Side-chain swaps in a minibinder against a GRAM domain-containing protein

The target is a bacterial GRAM domain-containing protein.

Target sequence: MLGAIDVYSFLLTDDEQILKKDLANLYCDGEAFNGALYLTNDRIVFVGYILDINNKYLEEIPLTHVQELKQEKTFFFIPNVLVITTIKERILKFVVNRRSEWYSNILEQINK

Starting binder: QRKLTDLERAALSNYIQGELAEKAEKEGSSPEQRRKLLREIVAETKKKAPPAADEAFAPYERLAQ

In silico complex, binder last:
Amino acid sequence: MLGAIDVYSFLLTDDEQILKKDLANLYCDGEAFNGALYLTNDRIVFVGYILDINNKYLEEIPLTHVQELKQEKTFFFIPNVLVITTIKERILKFVVNRRSEWYSNILEQINK
Amino acid sequence: QRKLTDLERAALSNYIQGELAEKAEKEGSSPEQRRKLLREIVAETKKKAPPAADEAFAPYERLAQ
Repeated sequence: MLGAIDVYSFLLTDDEQILKKDLANLYCDGEAFNGALYLTNDRIVFVGYILDINNKYLEEIPLTHVQELKQEKTFFFIPNVLVITTIKERILKFVVNRRSEWYSNILEQINK
Repeated sequence: QRKLTDLERAALSNYIQGELAEKAEKEGSSPEQRRKLLREIVAETKKKAPPAADEAFAPYERLAQ
């Protein structure tokens, strides 16, 4: 009945619009999360769950906090990892479909 | 023999599933056609992946039977 993305949500602020969303896996601080990645006109948001503890995981990166945006290949040929380094030097790695679209769309929002 | 990291495993899984979805959209999505495509994708991907990744293909080989 509900799609997988419909299970993952977060609250928008005034005048905020979701520009892109898809399922994603997050690897950060030695942990992995299943969830959904969102791009808005103000921020990048990941919403996921920690295993069996029924806790909602929320990672929010304001666009102004993106220090570096990179693409990584796995085994030299798999092009589906997007890497965000924040101004506090945290490194978040996302496995996403159509990674090049995510990369371009995020840069567009940062440079607007 | 090293094991894959969680990230490497997730990236490989996502790649196989993405290739299957894309090819099934173009070539047909019957169960038999999806199994055939999965066998082909696994075979092609194993040629390029390092030996350490061999164990990560097992679930997909079972699904492709």

All structures, and all calls on whether a swap helps, hurts or leaves binding alone, are computed rather than measured.

Mutant 1 changes the starting binder by A to L at position 10, G to N at 18 and I to T at 41. A10 grazes target N25 and V95; the other two make no lasting contact. The modelled interaction gets stronger, and this becomes the template, the design on which further swaps are made. On helix 1, L10 rests against target N25 and N18 hydrogen-bonds to target N97, while T41 stays off the interface. Either new contact could explain the gain.

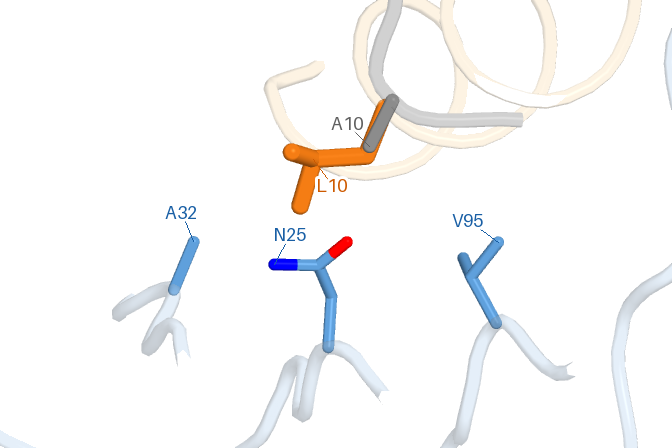
A to L at position 10 near target N25, A32 and V95, with the old side chain gray, the new one orange and target residues blue. Dashes in these pictures mark polar contacts in a single prediction; the discussion ignores those that don't recur across predictions.

Mutant 2 has A to Q at position 11 and A to F at 49. A11 touches target T74 and makes a backbone hydrogen bond to target N80; loop residue A49 brushes target F77. By the score, it is inferior. Q11 adds hydrogen bonds and F49 reaches target F76 and I78, but binder L7 loses target V81 and K93, and binder E8 loses target T74. The added bulk may unseat helix 1.

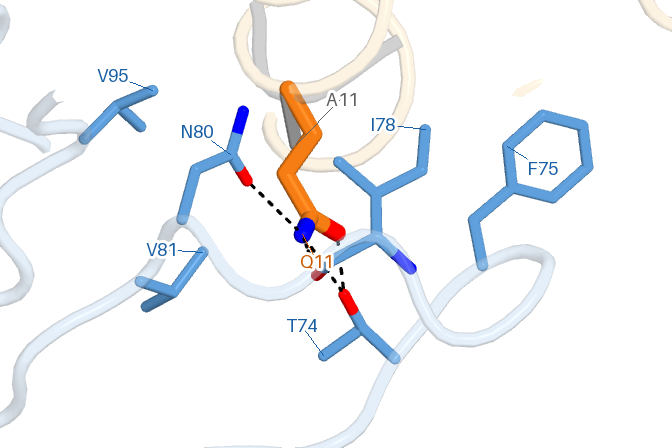
A to Q at position 11, with target T74, I78 and N80.

Mutant 3 carries L to Y at position 7 and N to E at 18. L7 lies against target Y27, V81 and K93, and N18 bonds to target N97. The modelled interaction is far weaker, and the binder cannot be placed reliably. Tyrosine may be too large for the leucine's site, or glutamate a poor substitute for the amide.

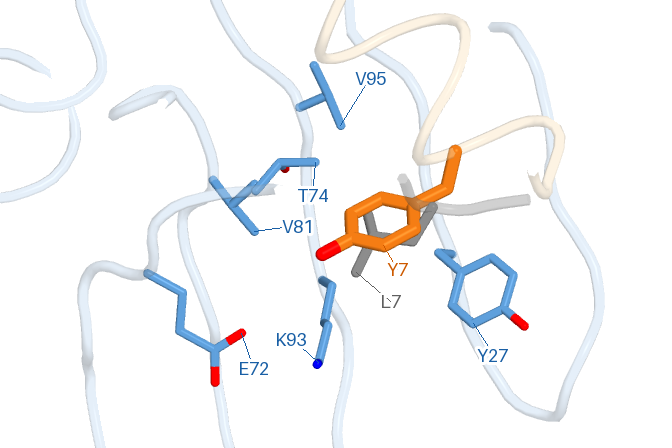
L to Y at position 7, with target Y27, V81 and K93.

Mutant 4 combines L to Y at position 7, E to F at 8 and L to K at 10. On the target, L7 meets Y27, V81 and K93, E8 meets T74 and F75, and L10 meets N25. It scores as far inferior, with no dependable pose. Two poor results now share Y7, though neither isolates it.

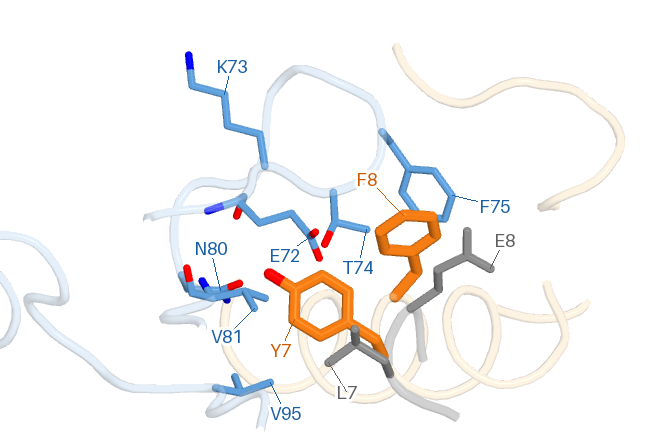
L to Y at position 7 and E to F at 8, laid onto the template's pose near target T74, F75 and V81.

Mutant 5 swaps Y to K at position 15 and A to S at 49. Y15 leans on target F77 and I78, while A49 only skims F77. Predicted binding is much weaker, and the pose is uncertain. A likely cause is trading an aromatic ring for a charge beside these hydrophobic loop residues.

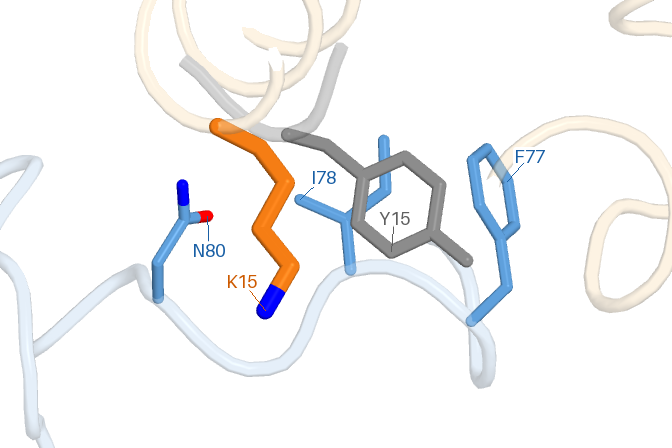
Y to K at position 15, with target F77, I78 and N80.

Mutant 6 has D to E at position 6 and A to V at 11. D6 touches target Y27, and A11 sits at target T74 and N80. The score is essentially unchanged, so the template stays. E6 adds target A32 and V11 meets target F75, I78 and N80, but binder L7 again leaves target V81 and K93. Gains and losses seem to cancel.

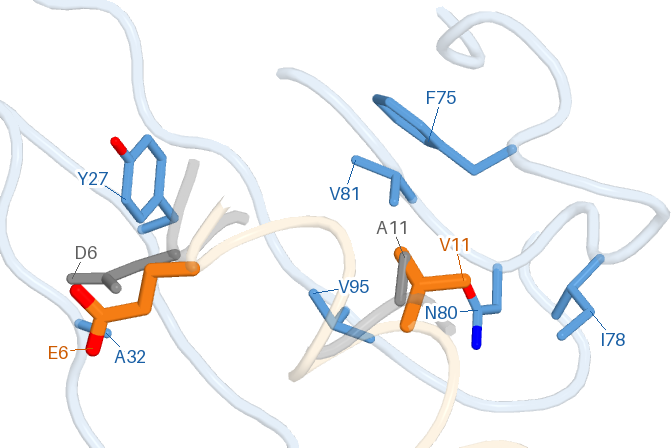
A to V at position 11 and D to E at 6, with target Y27, A32, I78 and N80.

Mutant 7 brings E to Q at position 8 and A to S at 11. E8 lies on target T74 and F75, and A11 on target T74 and N80. It is superior by the score and becomes the template. Q8 keeps the same partners, while S11 retains the backbone bond and adds hydrogen bonds to target T74 and N80. A small hydroxyl plausibly satisfies these polar groups without crowding, although removing the charge at 8 may also help.

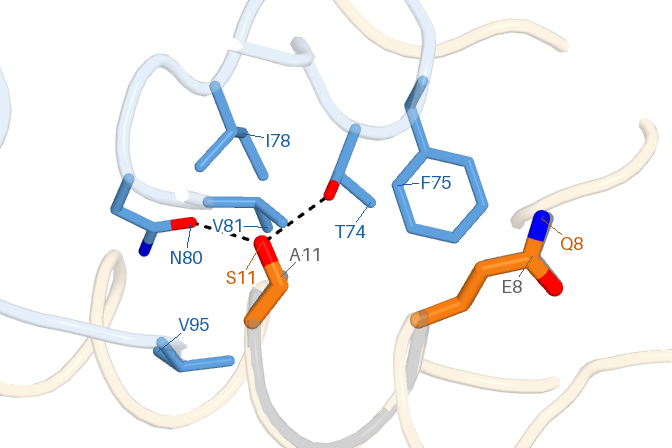
A to S at position 11 and E to Q at 8, with target T74, F75 and N80.

Mutant 8 makes L to M at position 7 and L to W at 12. L7 contacts target Y27, V81 and K93; L12 contacts target F75 and I78. The modelled interaction gets far weaker, and no trustworthy pose emerges. Tryptophan may crowd the target loop, and flexible methionine may fit less snugly than leucine.

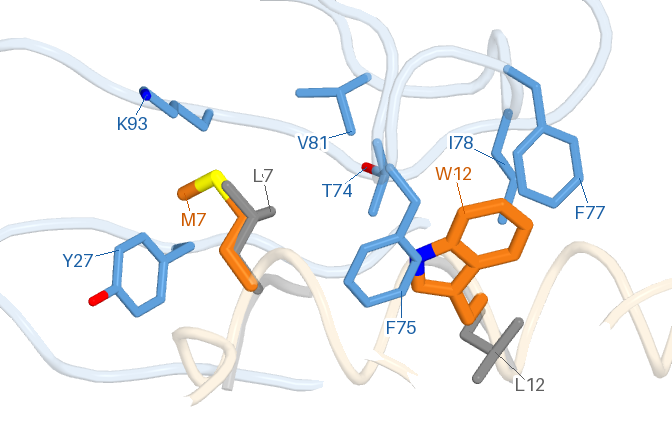
L to M at position 7 and L to W at 12, overlaid on the template's pose near target Y27, F75 and I78.

Mutant 9 pairs L to D at position 7 with N to Y at 14. L7 occupies its site by target Y27 and V81, and N14 hydrogen-bonds to target N80 and N97 while touching V95. The score rates it far inferior, and its placement is unresolved. A charge in a largely nonpolar site and the loss of a bridging amide could each be costly.

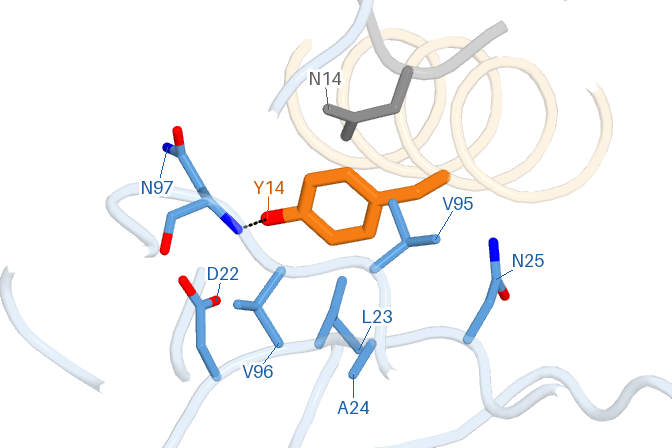
N to Y at position 14, with target N25, V95 and N97.

Mutant 10 has A to L at position 56 and P to E at 59, both in helix 3 and neither in steady contact with the target. The modelled interaction gets stronger, and both swaps enter the template. The new residues also stay off the target, and contacts from binder A49 to target F77 and binder A53 to target F75 fade. The contacts do not explain the gain; replacing proline may steady the helix.

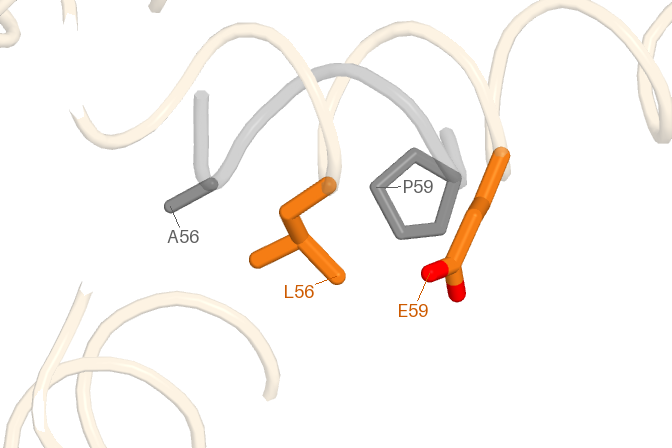
A to L at position 56 and P to E at 59, with no target residue near enough to draw.

Mutant 11 carries L to R at position 10, A to M at 49 and P to L at 50. L10 touches target N25, A49 grazes target F77, and P50 rests on target F75. It is far inferior by the score. R10 gains a hydrogen bond to target N34 and M49 covers target F75 and F77, but L50 loses contact, binder N14 loses its bond to target N80, and binder T45 leaves F77. Without proline, the binder's loop may shift and disturb the fit.

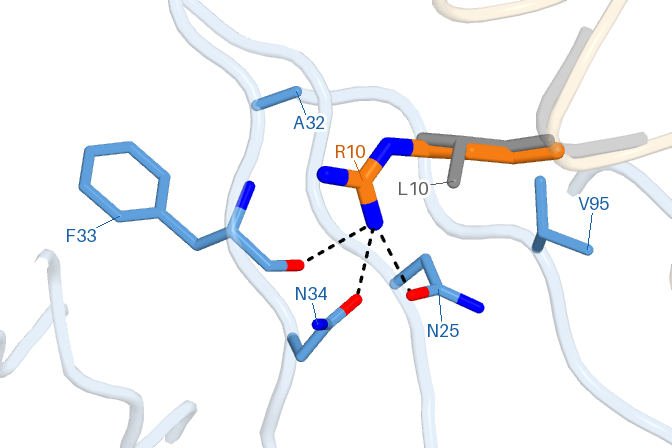
L to R at position 10, with target N25, A32 and N34.

Mutant 12 swaps Q to D at position 8, L to H at 37 and T to A at 45. Q8 touches target T74 and F75, T45 touches target F77, and L37 has no regular partner. Predicted binding is about level, and the template is kept. D8 holds only F75, A45 still reaches F77, and H37 stays clear. New contacts elsewhere, such as binder T5 on target Y27, may offset the losses.

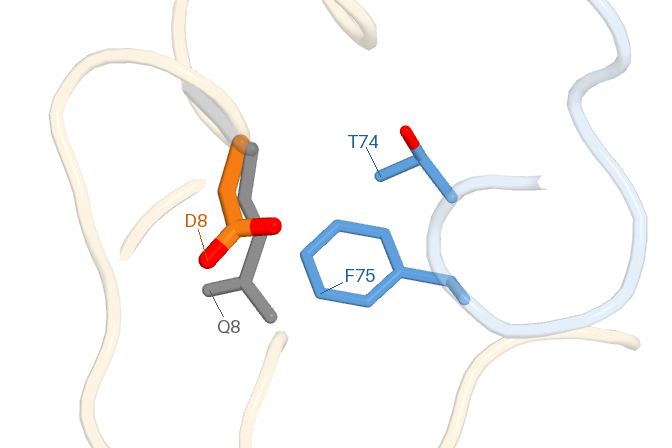
Q to D at position 8, with target T74 and F75.

Mutant 13 has S to F at position 11 and P to M at 50. S11 hydrogen-bonds to target T74 and N80, and P50 lies on target F75. The modelled interaction is much weaker, with no reliable pose. Phenylalanine lacks the hydroxyl and probably lacks room, though losing the proline may contribute.

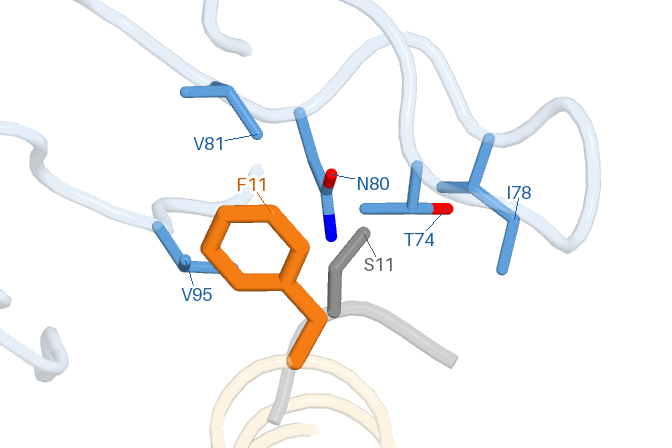
S to F at position 11, with target T74, N80 and V81.

Mutant 14 makes S to Y at position 11 and L to V at 12, replacing the partner of target T74 and N80 and that of target F75 and I78. It scores as far inferior and cannot be placed with confidence. A ring at 11 again seems too large, and valine may fall short of the target loop.

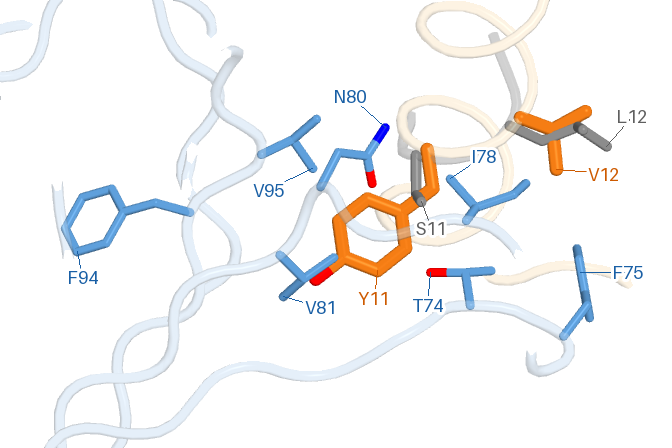
S to Y at position 11 and L to V at 12, laid onto the template's pose near target T74, F75, I78 and N80.

Mutant 15 combines S to K at position 11 with Y to M at 15. S11 bonds to target T74 and N80, and Y15 covers target F77 and I78. Predicted binding gets far weaker, and the pose is in doubt. Lysine may be too long for the serine's site, and methionine lacks tyrosine's flat packing face.

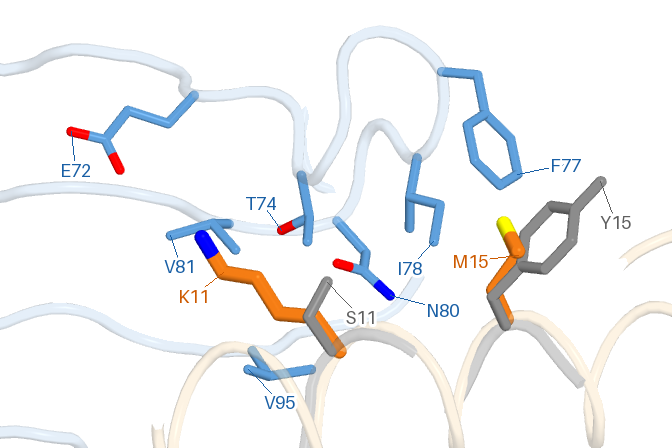
S to K at position 11 and Y to M at 15, overlaid on the template's pose near target T74, F77, I78 and N80.

Mutant 16 has L to Y at position 12 and Y to M at 15, where the old residues together cover target F75, F77 and I78. By the score it is far inferior, with no settled pose. S11 is intact here, which suggests that packing against this hydrophobic loop matters in itself.

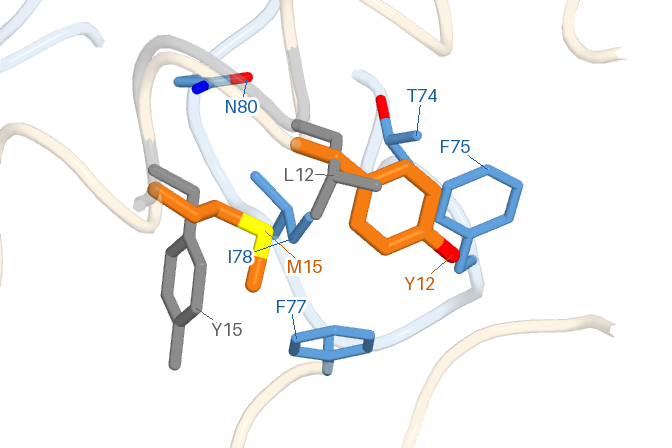
Y to M at position 15 and L to Y at 12, laid onto the template's pose near target F75, F77 and I78.

Mutant 17 swaps S to A at position 11 and L to I at 12. S11 bonds to target T74 and N80, and L12 touches target F75 and I78. The modelled interaction gets weaker. I12 keeps both partners and A11 keeps the backbone bond, so the missing hydroxyl bonds are the likelier cause.

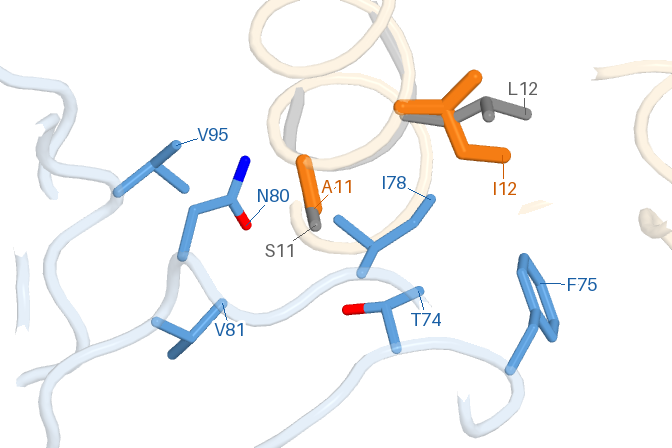
S to A at position 11 and L to I at 12, with target T74, F75, I78 and N80.

Mutant 18 pairs S to A at position 11 with K to E at 48. S11 bonds to target T74 and N80, and K48, on helix 2, lies against target F77. It is far inferior by the score. The hydroxyl bonds vanish again, while E48 still touches F77. Contacts do not explain why the drop exceeds that of mutant 17; the charge reversal may carry its own cost.

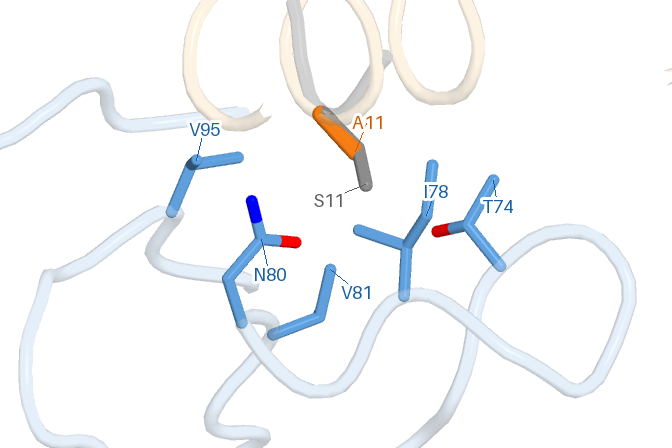
S to A at position 11, with target T74 and N80.

The best design is mutant 10, far superior to the start by the score and with a confidently predicted interface. It carries Q8, L10, S11, N18, T41, L56 and E59.

Final binder: QRKLTDLQRLSLSNYIQNELAEKAEKEGSSPEQRRKLLRETVAETKKKAPPAADELFAEYERLAQ

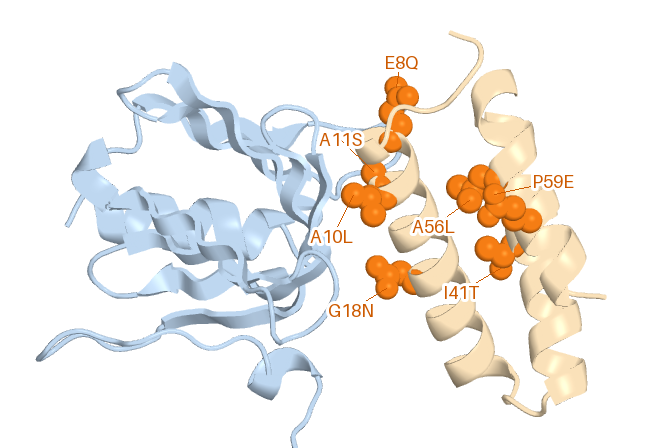
The final complex, with the target pale blue, the binder pale orange and side chains that differ from the start as orange spheres.

The predictions favor a binder whose helix 1 carries most of the interface, with a compact polar center. That means serine at 11 for target T74 and N80, asparagine at 14 for target N80 and N97, and asparagine at 18 for target N97. Around it they favor hydrophobic packing: L7 on target Y27 and K93, L10 on target N25, and L12 and Y15 on the target loop bearing F75, F77 and I78. Binder L4, Q8, T45, K48 and P50 also line that loop, and positions 6, 8 and 45 appear to tolerate some change.

The predictions disfavor large side chains at binder position 11, replacing L7, L12, N14 or Y15, a positive charge at 10, a negative charge at 48, and losing P50. Since every mutant combines swaps, each of these preferences is an inference. Extra contacts bring no predicted gain here when they cost helix 1 the ones it already has.